Engineer: A tryptophan sits on one of the site's helices, near a long stretch of leucines, methionines and phenylalanines. The target is a bacterial type I restriction-modification system subunit M N-terminal domain-containing protein.

Its sequence is: MITSEEIKRRLWDGANNLRGTMDASRYKDYMLGLMFYKFLSDKTLQTFKETAGLPDEANVLEEYRKAHEEYGEELETMIQQVLGYHVTPDHLYQTWEEDIENGDFELSEVMDSLNAFERSIAATDDSGDFKGLFSSSVIDLTNTALGSDLNKRSKNIRDLIGLFADLNMVDLQNGDVLGMPTNI

The starting binder, a 68-residue minibinder, is: MKEKKKDDRLEDLLDKLLDKVDKLYDLLKGEPDNTDDTDAWELLEIIGEIPDLFEEFHELFRRRRRRR

Backbone model:
Amino acid sequence: MITSEEIKRRLWDGANNLRGTMDASRYKDYMLGLMFYKFLSDKTLQTFKETAGLPDEANVLEEYRKAHEEYGEELETMIQQVLGYHVTPDHLYQTWEEDIENGDFELSEVMDSLNAFERSIAATDDSGDFKGLFSSSVIDLTNTALGSDLNKRSKNIRDLIGLFADLNMVDLQNGDVLGMPTNI
Amino acid sequence: MKEKKKDDRLEDLLDKLLDKVDKLYDLLKGEPDNTDDTDAWELLEIIGEIPDLFEEFHELFRRRRRRR
């Protein structure tokens, strides 16, 4: 459960850390793309939770990983039929967050995840509809506007990923994060 | 520019999303205001609107798939 003051503090602290290191117009494009991928990832986990009938207290991410190891492509197909796309456990935004926290994050994880997402929708006429949110100029990890070398680019992307890490997009739609009372 | 028969709604949603992200960036770019709850409410309003627009985008995509 996160309060409005905590959201404000985290977002402003994160934005302050990034303002001096990135061109302002490109920063907005990366924000849009990363926020959308957070949405896709949160939606994937929520869809799995509902389909598998998991209780509210379950560790949905860990259950999703276990299910994917056991069922593989069958699970991917089921998720794709519901959502029109799929994100495997290794490509979730939440997995990026864990790798950042553990010191294991590599910039290639983002590119691999986005490429896999595009492949999950490429068989439809609608694949071009998502390009407006993920155009190569929005998440172009070789772009020097992110930083002059790989370490600077990786740090800027890690900080930007962290900006949205605690904002569950599904909960925001429901108002659960914005201070809606729980039963307790 | 290519012809985009079906993209009018999707382009409108993209324009709205970019506008909201622009407003979010402008709000976060400013100095934190320790005395004004209006900024906190504005921030939360924008943060809540963006996922709704993402859902509209996703629903248009799903509807097109379901017709097949």

Analyst: That is the target's Trp12, and the binder lays two helices across the site. All structures and binding changes here are computed, not measured.

Engineer: Does mutating the binder's Leu18 to Asn, Asp52 to Tyr and Phe57 to Lys improve recognition?

Analyst: No, predicted recognition is far worse, with no reliable pose. First-helix Leu18 lies against target Leu32, and second-helix Phe57 against target Phe36, Phe130 and Leu133. Polar replacements probably suit these oily surfaces poorly.

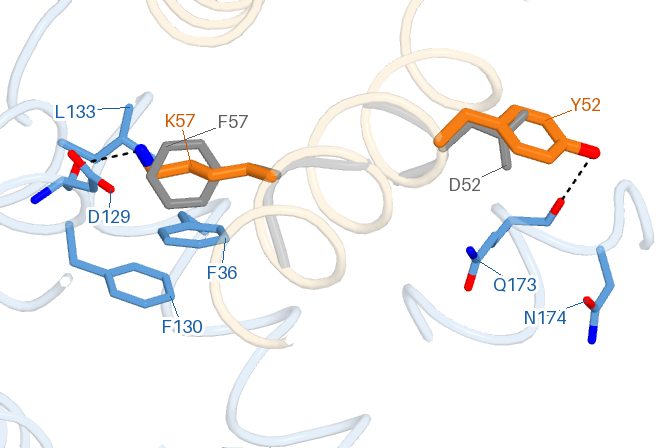
Phe57 to Lys and Asp52 to Tyr near target Phe36, Phe130 and Gln173, with old side chains gray, new ones orange and target residues blue. Dashes in these pictures mark polar contacts in a single prediction; the description keeps to bonds found in a majority of the models.

Engineer: If I drop Asp22 to Trp, Leu28 to Tyr and Lys29 to Gln, do I miss a better binder?

Analyst: No, modelled binding falls sharply, and no convincing complex forms. This first-helix variant removes Asp22's salt bridge to target Lys28 and may crowd Leu28's place against target Leu11 and Ala15.

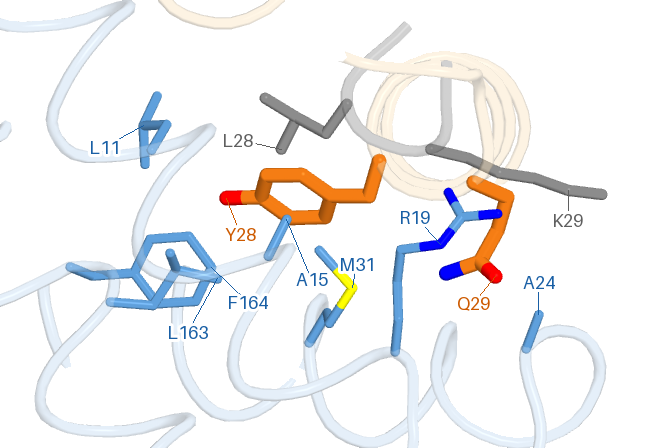
Leu28 to Tyr and Lys29 to Gln near target Leu11, Ala15 and Arg19.

Engineer: With Tyr25 to Trp, Phe54 to Trp and Phe57 to Lys, is binding tighter or looser?

Analyst: Much looser, by prediction, and the placement is uncertain. The binder's Phe54 nestles among target Leu32, Met35, Phe36 and Phe39, where tryptophan may not fit. Lys57 also recurs, so the blame is unclear.

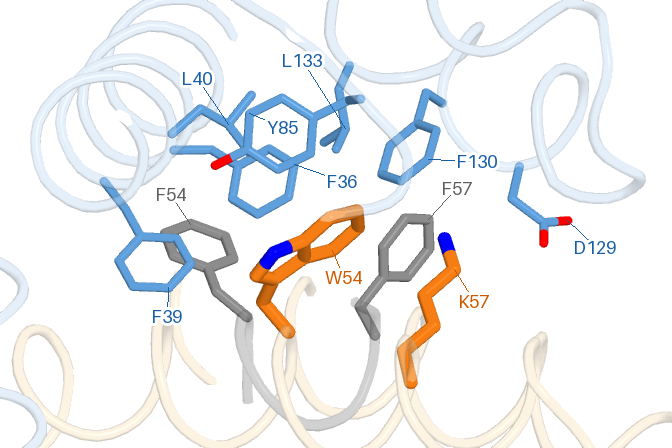
Phe54 to Trp and Phe57 to Lys near target Phe36, Phe39 and Phe130.

Engineer: What happens with Leu14 to Asn, Leu24 to Trp and Pro51 to Leu?

Analyst: Computed binding decreases. In the first helix, Asn14 nearly lets go of target Leu133, while Trp24 adds target Leu11. Leu51 reaches target Phe39, but the binder's Leu18 leaves target Leu32, so the added bulk may shift the helices.

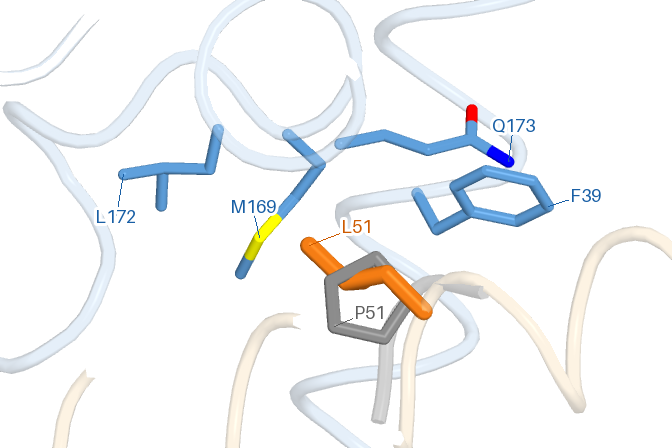
Pro51 to Leu near target Phe39, Met169 and Leu172.

Engineer: Is Pro32 to Lys, Glu55 to Asp and Phe61 to Glu a gain-of-binding variant?

Analyst: No, it shows a large predicted loss and no dependable pose. The binder's Pro32 rests on target Trp12, and Glu55 pairs with target Lys43. Replacing second-helix Phe61 puts an acid by target Asp126 and Phe130, plausibly trading packing for repulsion.

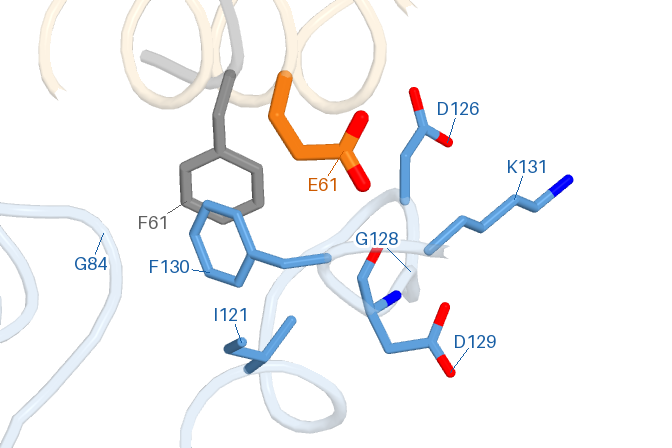
Phe61 to Glu near target Ile121, Asp126 and Phe130.

Engineer: Do Leu14 to Ser, Ile47 to Trp and Arg65 to Leu improve recognition?

Analyst: No, modelled recognition is about the same. Second-helix Trp47 trades target Leu172 for Ile7, Phe164 and Leu167, and Leu65 reaches target Ile121. Ser14 only grazes target Leu133, so gains and losses may cancel.

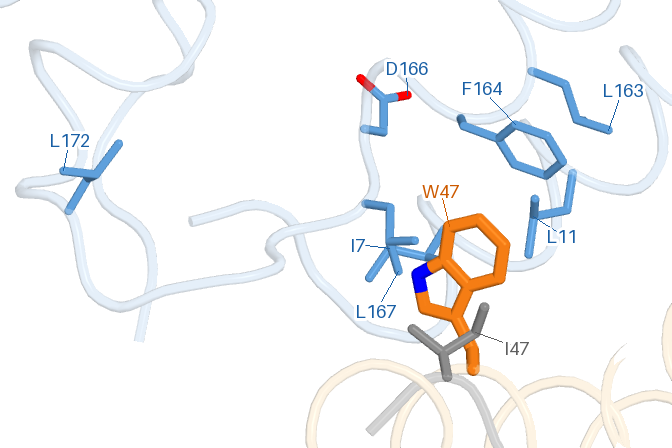
Ile47 to Trp near target Ile7, Leu11 and Phe164.

Engineer: Would skipping Asp22 to Glu, Leu28 to Ile and Phe57 to Trp cost me a better binder?

Analyst: No, expected binding declines. Glu22 keeps the salt bridge, but position 28 loses its backbone hydrogen bond to target Arg19, and Trp57 loses target Phe130. Shape may matter even when the chemistry is similar.

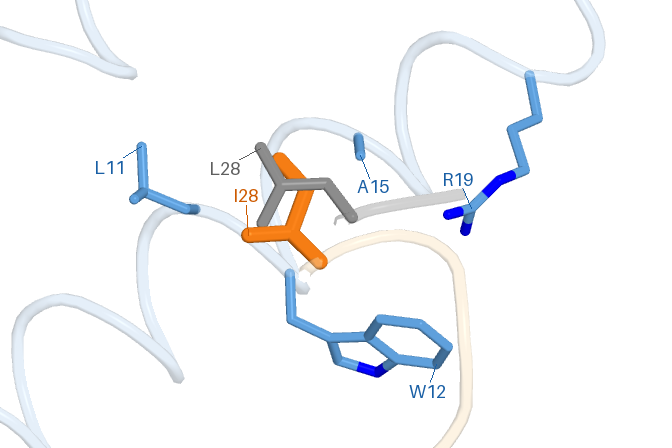
Leu28 to Ile near target Leu11, Ala15 and Arg19.

Engineer: Do Leu28 to Ala, Gly30 to Ala and Glu31 to Phe tighten or loosen binding?

Analyst: They loosen it greatly in the model, leaving no trustworthy pose. Gly30 and Glu31, late in the first helix, hardly meet the target, so losing Leu28's packing on target Leu11 is a plausible cause.

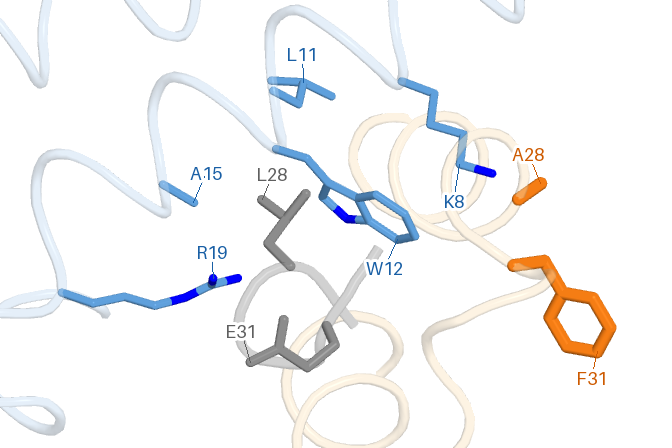
Leu28 to Ala and Glu31 to Phe near target Leu11 and Trp12, with the variant laid onto the earlier pose.

Engineer: Suppose I introduce Glu55 to Gln, His58 to Leu and Phe61 to Tyr.

Analyst: Predicted binding increases, making this the best design so far, and these second-helix mutations carry forward. Gln55 replaces a salt bridge with hydrogen bonds to target Lys43 and Gln173, and touches target Phe39. Leu58 and Tyr61 keep target Tyr85 and Phe130 respectively but shed other contacts, so the contacts only partly explain the gain.

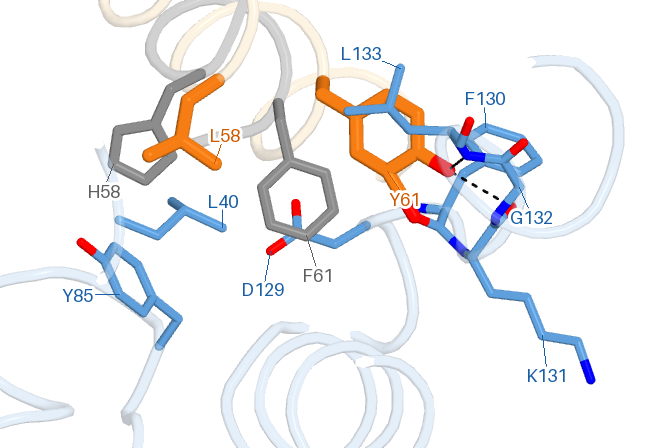
Phe61 to Tyr and His58 to Leu near target Tyr85 and Phe130, with the old binder laid onto the new pose.

Engineer: Does the variant with Tyr25 to Leu, Pro32 to Ile and Leu44 to Arg gain binding?

Analyst: No, the computed loss is large, with no credible pose. Tyr25's ring against target Tyr27 and Met31 goes, Ile32 may crowd target Trp12, and second-helix Arg44 brings charge near target Met180. Any could be responsible.

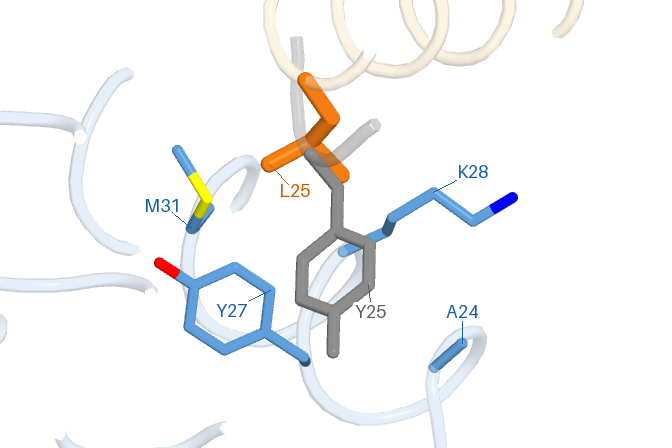
Tyr25 to Leu near target Ala24, Tyr27 and Met31.

Engineer: Is recognition better with Lys29 to Met, Thr35 to Tyr and Pro51 to Ala?

Analyst: Yes, predicted recognition improves, and this becomes the best design so far. Met29 reaches target Leu18 and Tyr27, which the lysine does not. In the binder's loop, Thr35 has no lasting contact, whereas Tyr35 lies against target Lys8, Arg9 and Trp12. Ala51 touches less than proline but may steady the second helix.

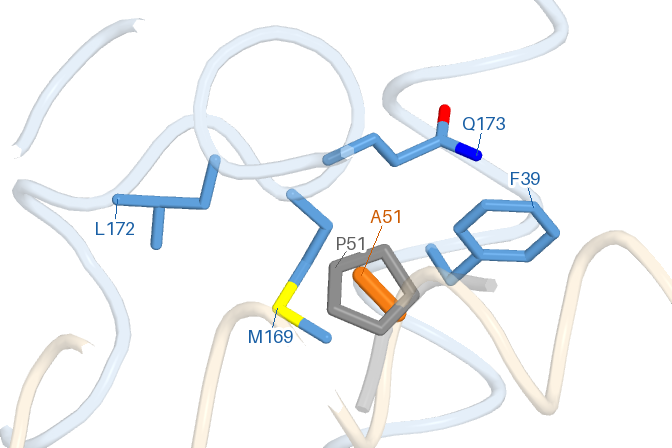
Pro51 to Ala near target Phe39, Met169 and Gln173.

Engineer: Can I leave out Glu31 to Leu, Pro32 to Ala and Leu43 to Ile without missing a better binder?

Analyst: Keep them; modelled binding improves, so this is now the best design so far. Leu31 covers target Lys8, Leu11 and Trp12, plausibly burying surface that glutamate leaves open. Ala32 settles on target Ala15, and Ile43 retains target Leu11. The binder's Asp33 also gains a salt bridge to target Arg19.

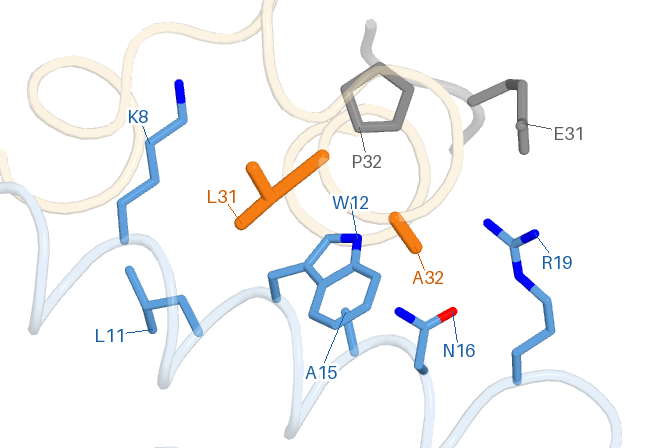
Pro32 to Ala and Glu31 to Leu near target Trp12 and Ala15, with the old binder laid onto the new pose.

Engineer: Is binding tighter or looser with Leu10 to Met, Asp33 to Glu and Asp52 to Ala?

Analyst: Neither; it is predicted to bind about as well. Met10 leans on target Asp129, while Glu33 loses the Arg19 bridge and Ala52 the hydrogen bond to target Asn174's backbone. Those polar links seem dispensable.

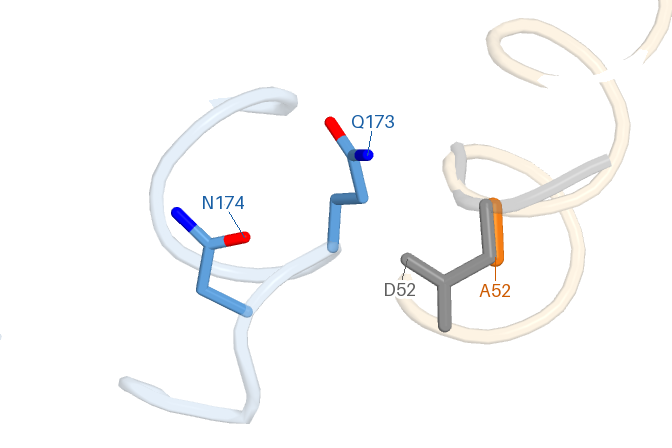
Asp52 to Ala near target Gln173 and Asn174.

Engineer: What do Leu17 to Val, Ala40 to Glu and Glu45 to Val do?

Analyst: Computed binding stays put. Val17 still meets target Leu32. Early in the second helix, Glu40 adds a hydrogen bond to target Ser4, and position 45 only skims target Val177 either way.

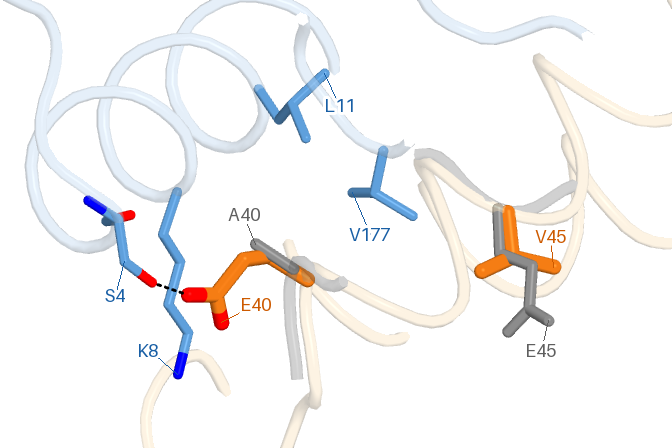
Ala40 to Glu and Glu45 to Val near target Ser4, Lys8 and Val177.

Engineer: Should Leu31 to Phe, Tyr35 to Arg and Phe54 to Ile count as a gain?

Analyst: No, the prediction is neutral. Phe31 and Arg35 both stay on target Trp12, and Ile54 keeps target Phe36 and Phe39. Each touches less than before, but the remaining packing apparently suffices.

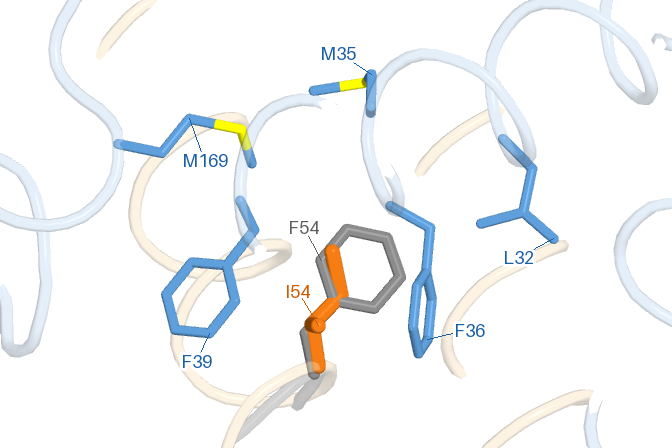
Phe54 to Ile near target Met35, Phe36 and Phe39.

Engineer: Do Leu31 to Arg, Ala40 to Arg and Arg62 to Lys help recognition?

Analyst: No, expected recognition worsens. Arg31 loses target Lys8 and Leu11 and only brushes Trp12, while Arg40 sits against Lys8. Lost packing and like charges probably outweigh Lys62's contact with target Leu83.

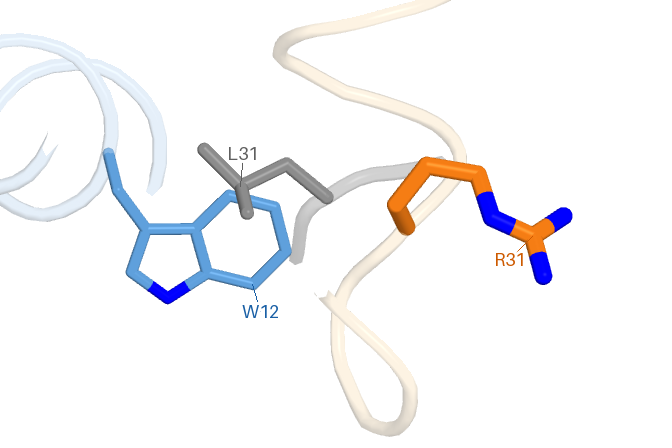
Leu31 to Arg near target Trp12, with the old binder laid onto the new pose.

Engineer: I'm tempted to drop Tyr25 to Glu, Met29 to Gln and Arg68 to Ala. Would I miss a better binder?

Analyst: No, modelled binding is about the same. Glu25 keeps only target Tyr27, Gln29 slips off target Ala15, and the binder's terminal residue contributes little either way. The contacts don't explain why these losses are tolerated.

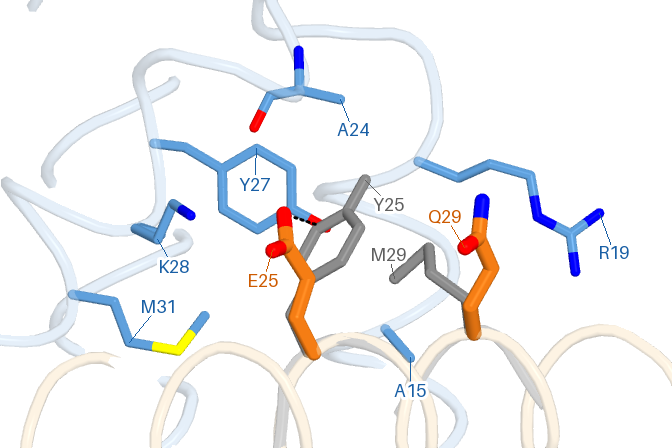
Tyr25 to Glu and Met29 to Gln near target Ala15, Arg19 and Tyr27.

Engineer: Do Tyr25 to Phe, Phe57 to Ala and Arg63 to Glu bind more tightly or more loosely?

Analyst: Neither, by prediction. Phe25 shifts toward target Leu18 and Met31, position 63 remains clear of the target, and Ala57 largely vacates the patch by target Phe130. That ring seems expendable here, so the trouble with the Lys57 variants may lie in charge or the accompanying mutations.

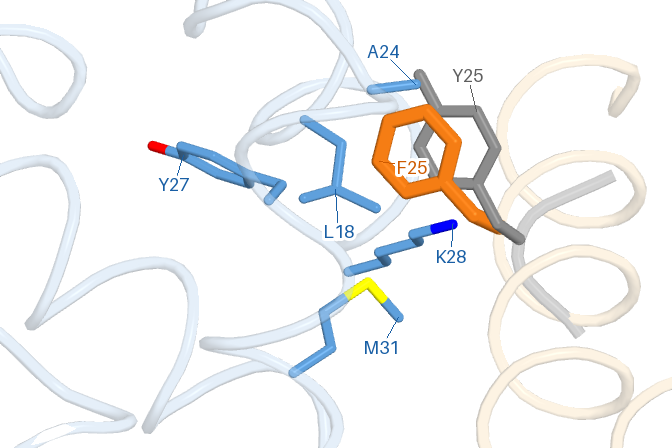
Tyr25 to Phe near target Leu18, Ala24 and Met31.

Engineer: Which design is best overall?

Analyst: The one carrying Met29, Leu31, Ala32, Tyr35, Ile43, Ala51, Gln55, Leu58 and Tyr61. Its predicted binding is far better than the start's, with a confident interface.

Its sequence is: MKEKKKDDRLEDLLDKLLDKVDKLYDLLMGLADNYDDTDAWEILEIIGEIADLFQEFLELYRRRRRRR

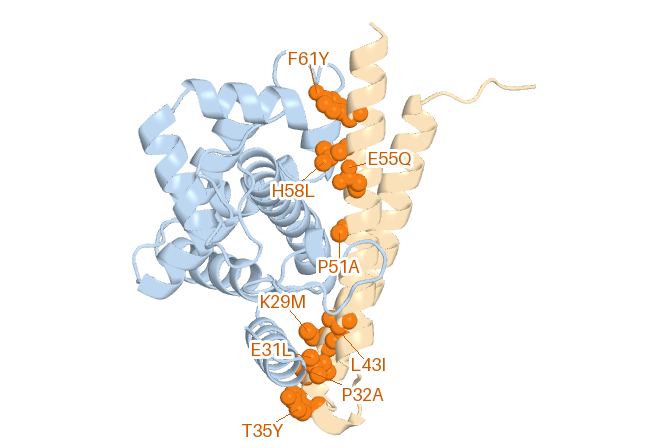
The whole final complex, target pale blue and binder pale orange, with side chains that differ from the start as orange spheres.

Engineer: What does this target want from a binder?

Analyst: The predictions favor broad hydrophobic coverage, though no variant isolates a single mutation. Around target Leu11, Trp12 and Ala15, they favor leucine at binder position 28, leucine or phenylalanine at 31 and alanine at 32. Along target Met35, Phe36, Phe39 and Met169, they favor nonpolar side chains at binder positions 24, 47 and 54, with alanine at 51. Toward target Lys43 and Phe130, they favor binder Gln55, Leu58 and Tyr61 together.

Peripheral polar contacts look negotiable. Avoid replacing the binder's Leu28 or putting charge at its positions 31, 32, 44, 57 and 61, and be wary of tryptophan at 24, 54 and 57, since every variant introducing such a change fares worse in the model.